User: The target is a response regulator receiver protein from Solidesulfovibrio.

Target sequence: MTSERIRVLIIDDEALLGLAAQDYLEDEGRFEAFVAEDAESGLDLLRRQAIDVCLVDLRLPGSSGIEFMLQAQDLYPALRFLVHTGSPEEQFPKAIMQDIPGFRGVLYKPVADMEVIVRALDNALR

Starting minibinder sequence: MSEEELEELKEELAIKVGYIDYRMEKAKRRRFVDLILDYASAGELTEESILKAYEAVGKDPEHMRKFAEEFVEEVRKQIAKR

Folding the sequences together gives this model.
Amino acid sequence: MTSERIRVLIIDDEALLGLAAQDYLEDEGRFEAFVAEDAESGLDLLRRQAIDVCLVDLRLPGSSGIEFMLQAQDLYPALRFLVHTGSPEEQFPKAIMQDIPGFRGVLYKPVADMEVIVRALDNALR
Amino acid sequence: MSEEELEELKEELAIKVGYIDYRMEKAKRRRFVDLILDYASAGELTEESILKAYEAVGKDPEHMRKFAEEFVEEVRKQIAKR
């Protein structure tokens, strides 16, 4: 019996990037990927789906990715997070990392290769 | 739009193409973007023109088919910013 695939939630308001990441991850074969375009939709999906790791954009409509991670971590203590951001200095205060125990790393847009995302997801789940 | 804005637009779109097809060479990404912007300037930016442009640079249009709708929206959004 095959084990369950790794469930990844992608939170990014850029629909093309979410679709491309979902397509790549599912084609790779070990992942089942879900996409949400804002924090509210992401939290709603967490209620309905078991998720192992989130890939989170810091800039989201109506809120920040940091607020999403804080809320989701409080509700789901085992959930892991990777940040996917356009700038390393944009609104990423070091102190907040201590409040998000599941935080496992940052990927900078654009990634040169989707395999970088896969490697980061693997590292985040150790 | 200025030449600087046009170059910025082309660079941004080439980055988006890289997410869709990471194996596509940078030169082909840029050629594809040039074709798309030619279609846009002619008032012919559609899902079908995206597929034709992708095929014209030697790529399988069936791969692009899953992204074409979202890519048209992205191109329009990027043009509107400028």

Advisor: All structures and binding effects discussed here are predicted by computation, not measured in a laboratory.

User: What does Arg23Lys do in the binder?

Advisor: The predicted effect is neutral. Neither side chain makes steady contact with the target from this loop position. The binder's Tyr22 gains packing against target Met114, but the starting design remains the running best.

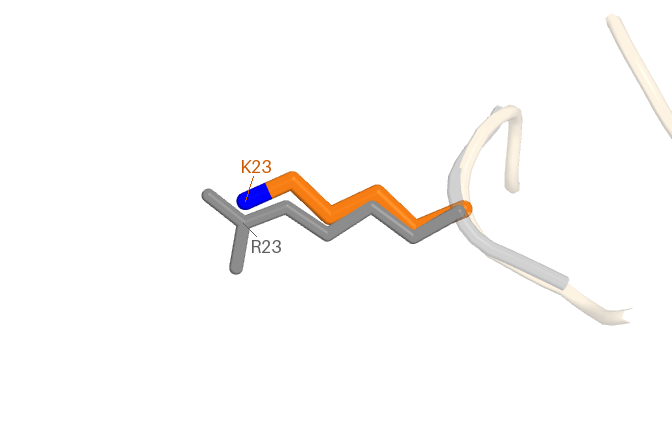
Arg23Lys, with the old side chain gray and the new one orange; target residues, blue in close-ups, are too distant to appear. Only one of the repeated predictions is pictured each time, with dashes for its possible hydrogen bonds; the text counts only contacts that most of the models share.

User: What about Ile15Thr, Lys66Arg and Phe71Lys together?

Advisor: The predicted effect is strongly negative, with no reliable binding pose. In the running best, Ile15 grazes target Pro110, Lys66 forms a salt bridge with target Asp23, and Phe71 rests against target Leu16. Putting a charge beside that leucine may be costly, but the mutations cannot be judged separately.

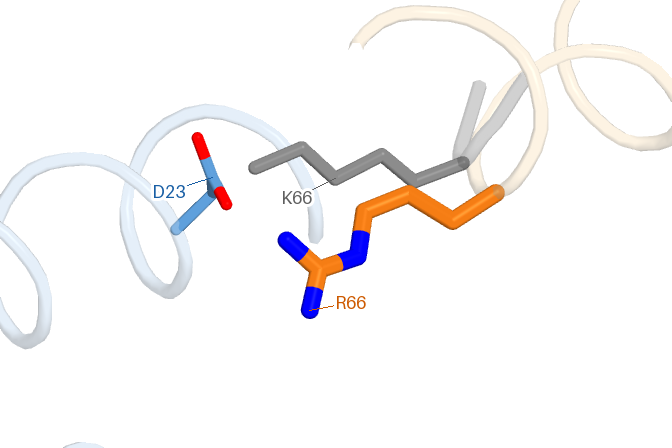
Lys66Arg, overlaid on the earlier pose, with target Asp23.

User: And Glu70Leu, in helix 4?

Advisor: Its predicted effect is positive. Glutamate touches only target Leu16, whereas leucine also reaches Ala15 and Leu19. A nonpolar side chain probably suits this greasy helix surface better than a carboxylate, which prefers water. Binder Tyr22 also picks up target Met114. This candidate becomes the running best.

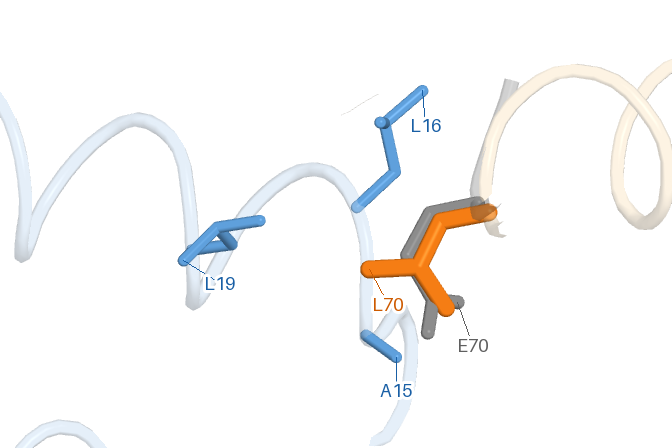
Glu70Leu with target Ala15, Leu16 and Leu19.

User: How does Tyr19Ile fare with Phe67Arg and Leu70Glu?

Advisor: Together they have a large negative predicted effect, and no dependable pose emerges. In the running best, Tyr19 lies against the target's Leu17, His84, Pro110, Val111 and Met114, hydrogen bonding to His84 and the Val111 backbone. Phe67 covers the target's Leu16, Leu19, Ala20 and Asp23. Losing both rings while adding charges probably disrupts this largely nonpolar interface.

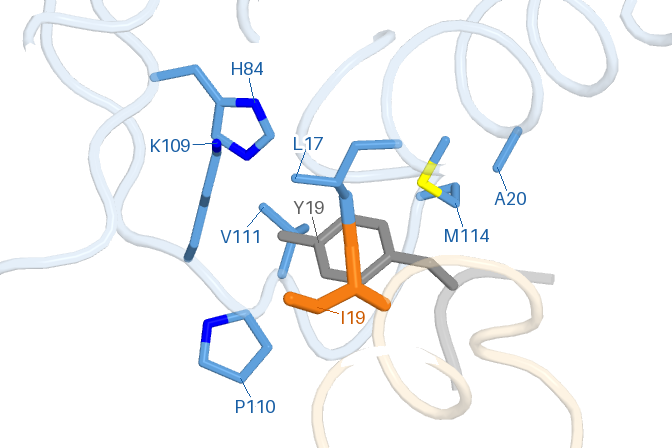
Tyr19Ile with target Leu17, Ala20, His84, Lys109, Pro110, Val111 and Met114.

User: What happens with Tyr22Trp?

Advisor: The prediction is essentially unchanged. Tryptophan meets the target's Tyr24, Asp113 and Met114 just as tyrosine does, so the larger ring seems to add little. The running best keeps tyrosine.

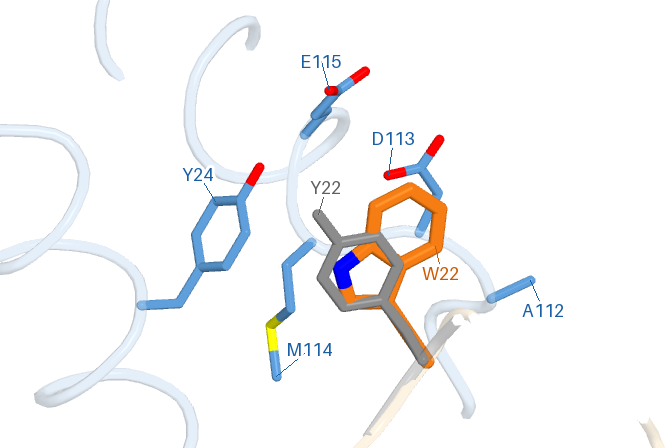
Tyr22Trp with target Tyr24, Ala112, Asp113, Met114 and Glu115.

User: How about Lys66Met, Leu70Asp and Glu74Asp?

Advisor: Here the predicted effect is strongly negative. Met66 still touches target Asp23 but cannot form the salt bridge. Asp70 keeps only target Leu16, giving up Ala15 and Leu19. Asp74 loses its hold on Leu16, though it also escapes the like charge of target Glu14. The lost packing and charge pairing may both contribute.

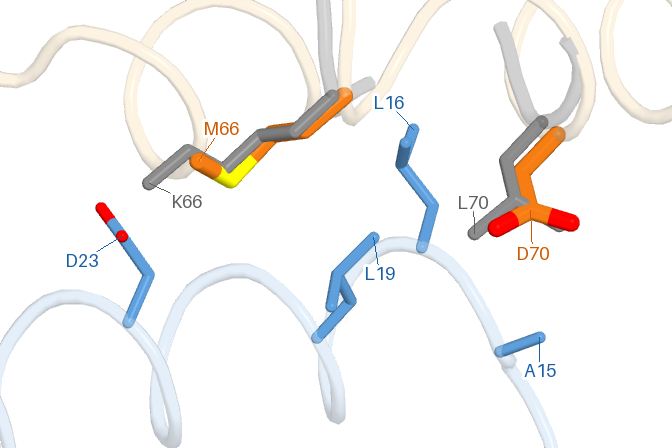
Leu70Asp and Lys66Met with target Ala15, Leu16, Leu19 and Asp23.

User: Does Ile15Leu change anything?

Advisor: Its predicted effect is neutral. Either isomer sits against target Pro110, suggesting some freedom of shape here. Binder Tyr19 loses its packing with target Val111 at no evident cost. The running best stays as it is.

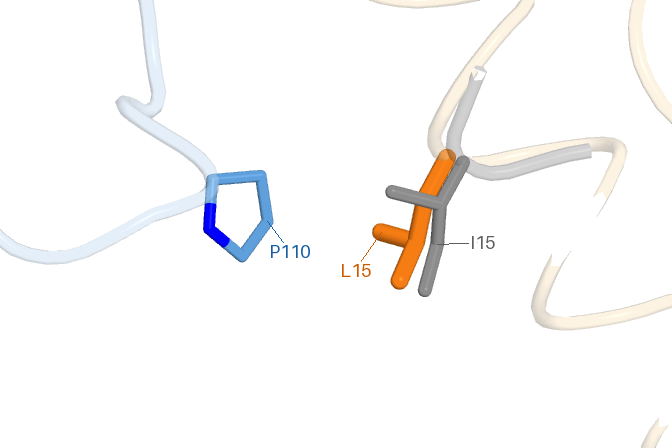
Ile15Leu with target Pro110.

User: What about Lys16Gln, in helix 1?

Advisor: The predicted effect is negative. Glutamine leans on target Leu16 but gives up lysine's salt bridge to target Glu14. Binder Ile15 and Tyr19 also lose target Pro110, and Tyr19 loses its hydrogen bond to the Val111 backbone. A new salt bridge from binder Arg23 to target Glu115 apparently cannot compensate. A polar link to Glu14 may help seat this helix.

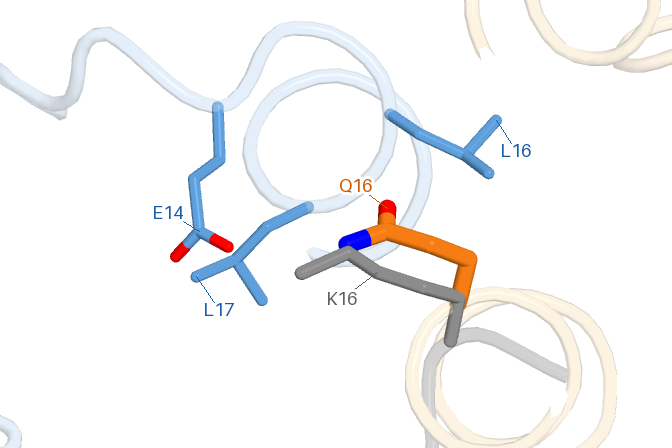
Lys16Gln with target Glu14, Leu16 and Leu17.

User: And Leu70Ala?

Advisor: This mutation has a negative predicted effect. Alanine retains target Leu16 but no longer reaches Ala15 or Leu19, and binder Tyr19 loses its packing with target Val111. Being nonpolar seems insufficient here without the reach to cover the patch.

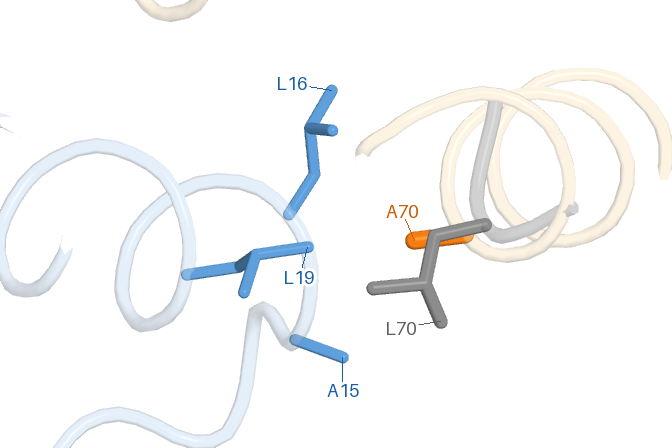
Leu70Ala with target Ala15, Leu16 and Leu19.

User: What comes of Tyr19Gln, Phe67Met and Leu70Gln?

Advisor: A strongly negative predicted effect, with the binder finding no convincing placement. The candidate removes the rings that cover target Leu17 and Ala20 and puts a polar amide where leucine meets target Ala15. Flexible replacements may fill these surfaces poorly, though no single mutation can be blamed.

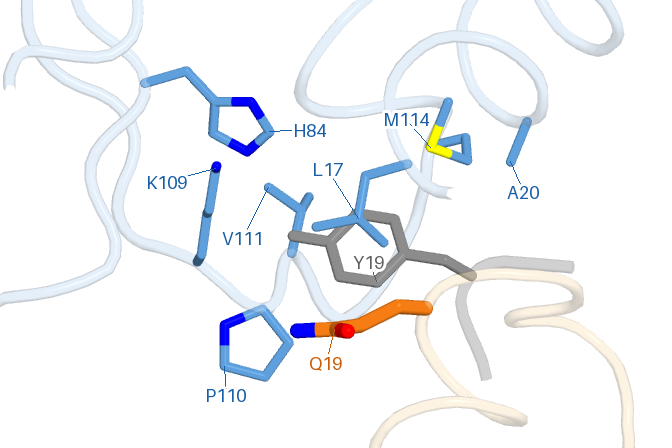
Tyr19Gln with target Leu17, Ala20, His84, Lys109, Pro110, Val111 and Met114.

User: How do Tyr19Leu, Ile20Val and Leu70Ile fare?

Advisor: Their combined predicted effect is negative. Val20 and Ile70 keep their predecessors' contacts. The binder's new Leu19 holds target Leu17 and Met114 but loses His84, Pro110, Val111 and the hydrogen bonds. Binder Tyr22 also lets go of target Met114, and Phe67 of target Leu16. The missing tyrosine is a plausible cause, but it is not isolated.

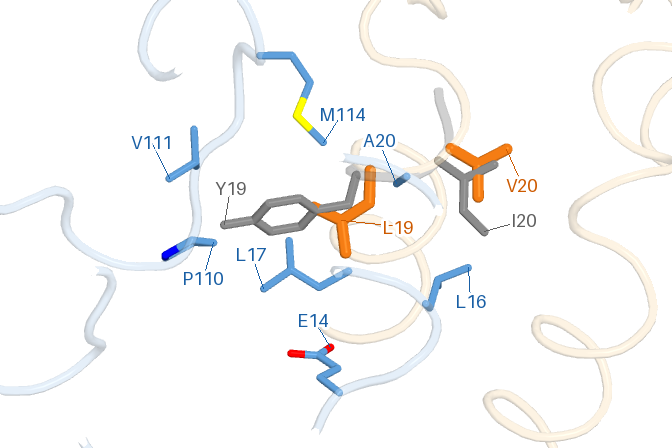
Tyr19Leu and Ile20Val with target Glu14, Leu16, Leu17, Ala20, Pro110, Val111 and Met114.

User: What does Leu70Met do?

Advisor: The predicted effect comes out negative. Methionine reaches the target's Ala15, Leu16 and Leu19 as leucine does. Binder Tyr19 loses packing with target Val111, but that also happens harmlessly with Ile15Leu, so the contacts do not explain the result. Leucine's branched, less flexible shape may fit better.

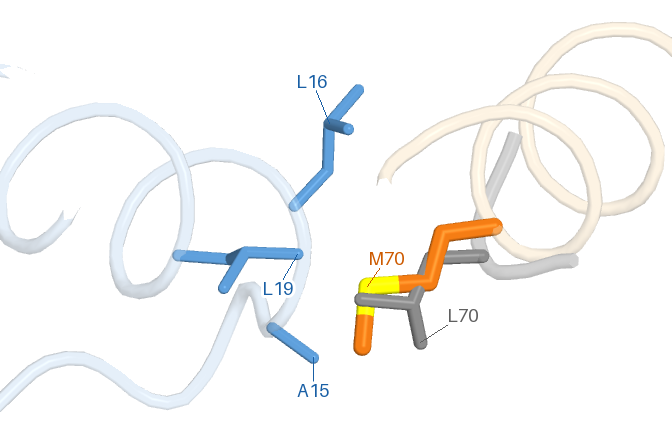
Leu70Met with target Ala15, Leu16 and Leu19.

User: And Tyr19Leu with Phe67Asn?

Advisor: The pair's predicted effect is strongly negative, leaving no trustworthy pose. Leucine cannot supply tyrosine's hydrogen bonds, and asparagine is small and polar for the surface around target Leu16 and Ala20. The earlier Tyr19Leu candidate keeps Phe67 and still docks, which suggests that this ring matters, although other mutations differ too.

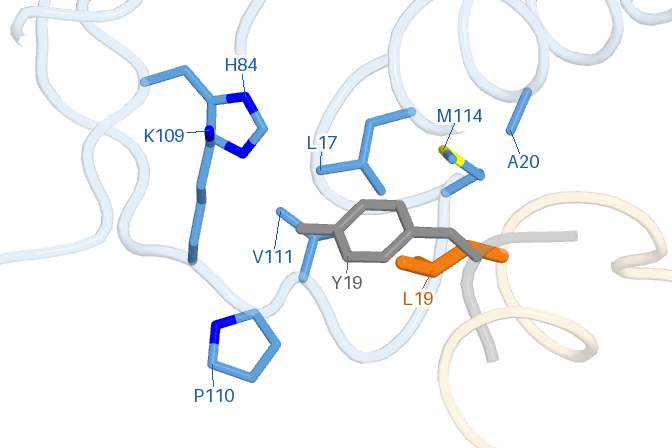
Tyr19Leu with target Leu17, Ala20, His84, Lys109, Pro110, Val111 and Met114.

User: What about Lys16Ala with Lys66Glu?

Advisor: The predicted effect is large and negative. Ala16 merely brushes target Leu16 and loses the salt bridge to Glu14, while Glu66 turns an attraction to target Asp23 into a meeting of like charges. Binder Glu74 no longer sits close to target Glu14, but that relief seems too small to offset the losses.

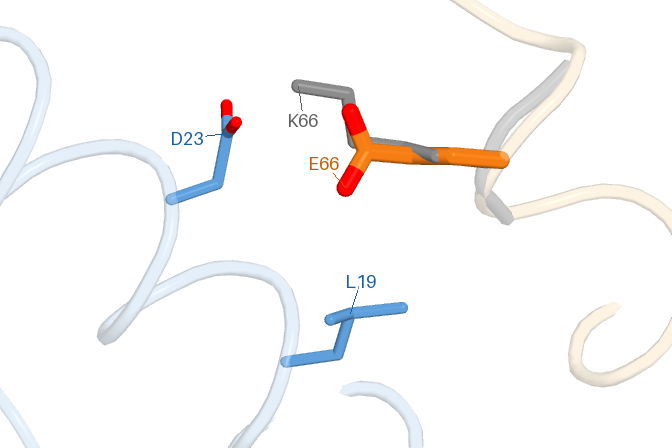
Lys66Glu with target Leu19 and Asp23.

User: How does Lys16Tyr do with Tyr22Asn?

Advisor: For this candidate the predicted effect is positive. Tyr16 replaces the salt bridge to target Glu14 with a hydrogen bond and lays its ring against target Leu16 and Leu17. Asn22 gives up target Tyr24, stays against Asp113 and Met114, and hydrogen bonds to the backbone of Ala112 and Met114. Either mutation could account for the gain, and both enter the running best.

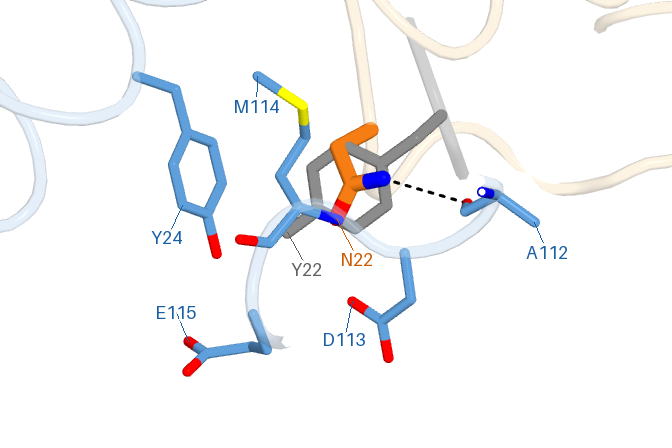
Tyr22Asn with target Tyr24, Ala112, Asp113, Met114 and Glu115.

User: What about Gly18Asn, Phe71Leu and Lys81Ala?

Advisor: The predicted effect of the set is positive. Where glycine has no steady contact, Asn18 hydrogen bonds to the backbone of target Ala112. Leu71 only skims target Leu16, which phenylalanine rests against, and position 81 has no lasting target contact either way. The new hydrogen bond is a likely contributor, though not tested alone. All three mutations are carried forward.

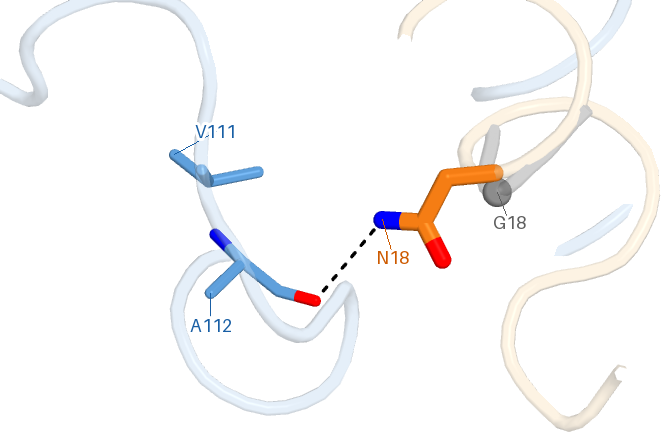
Gly18Asn with target Val111 and Ala112.

User: And Asp21Asn with Lys52Glu?

Advisor: They have a strongly negative predicted effect, and the pose becomes uncertain. Neither Asp21, in a binder loop, nor Lys52, in helix 3, steadily touches the target in the running best, so interface contacts offer no explanation.

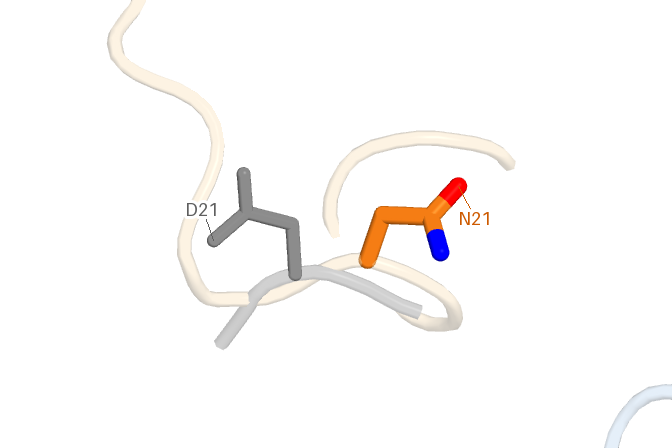
Asp21Asn, with no target residue near enough to draw.

User: What happens with Asp21Asn, Arg31Leu and Thr46Ser?

Advisor: The predicted effect is strongly negative, again without a reliable pose. None of the original residues has a steady target contact. Asp21Asn is shared with the previous candidate, so the aspartate may help shape the loop carrying Asn22, but that remains an inference.

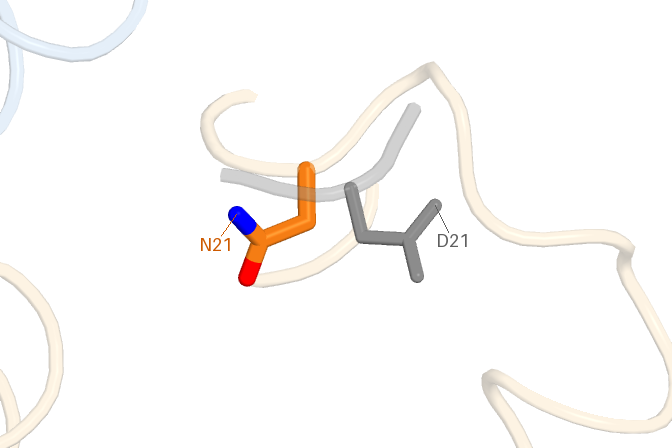
Asp21Asn in this candidate, with no target residue within drawing range.

User: Which design is best overall?

Advisor: The one carrying Lys16Tyr, Gly18Asn, Tyr22Asn, Glu70Leu, Phe71Leu and Lys81Ala. It is predicted to bind far better than the starting design, with a confidently modelled interface.

Final sequence: MSEEELEELKEELAIYVNYIDNRMEKAKRRRFVDLILDYASAGELTEESILKAYEAVGKDPEHMRKFAELLVEEVRKQIAAR

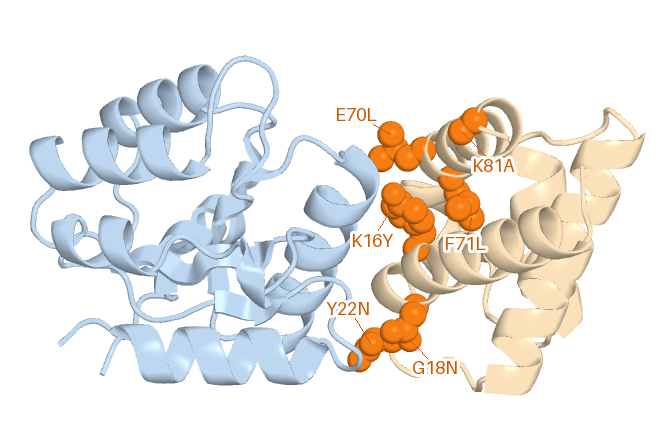
The final complex, with the target pale blue, the binder pale orange and side chains that differ from the start as orange spheres.

User: What does this target want from a binder?

Advisor: The predictions favor nonpolar cover for the target helix running from Ala15 to Ala20, supplied by binder Phe67, Leu70 and Ile20. Position 70 has the clearest evidence, with leucine preferred over glutamate, alanine and methionine.

They also favor polar partners around that patch. Binder Tyr19 combines ring packing with hydrogen bonds to target His84 and the Val111 backbone, and Tyr16 covers target Leu16 and Leu17 while bonding to Glu14. Binder Asn18 and Asn22 engage the backbone of the target loop around Ala112, and Lys66 pairs with target Asp23. Position 15 accepts isoleucine or leucine against target Pro110.

The predictions argue against polar or undersized residues on the nonpolar patch, a negative charge facing target Asp23, and losing the link to target Glu14. Replacing binder Tyr19, Phe67 or Asp21 also looks risky, although each is changed only alongside other mutations.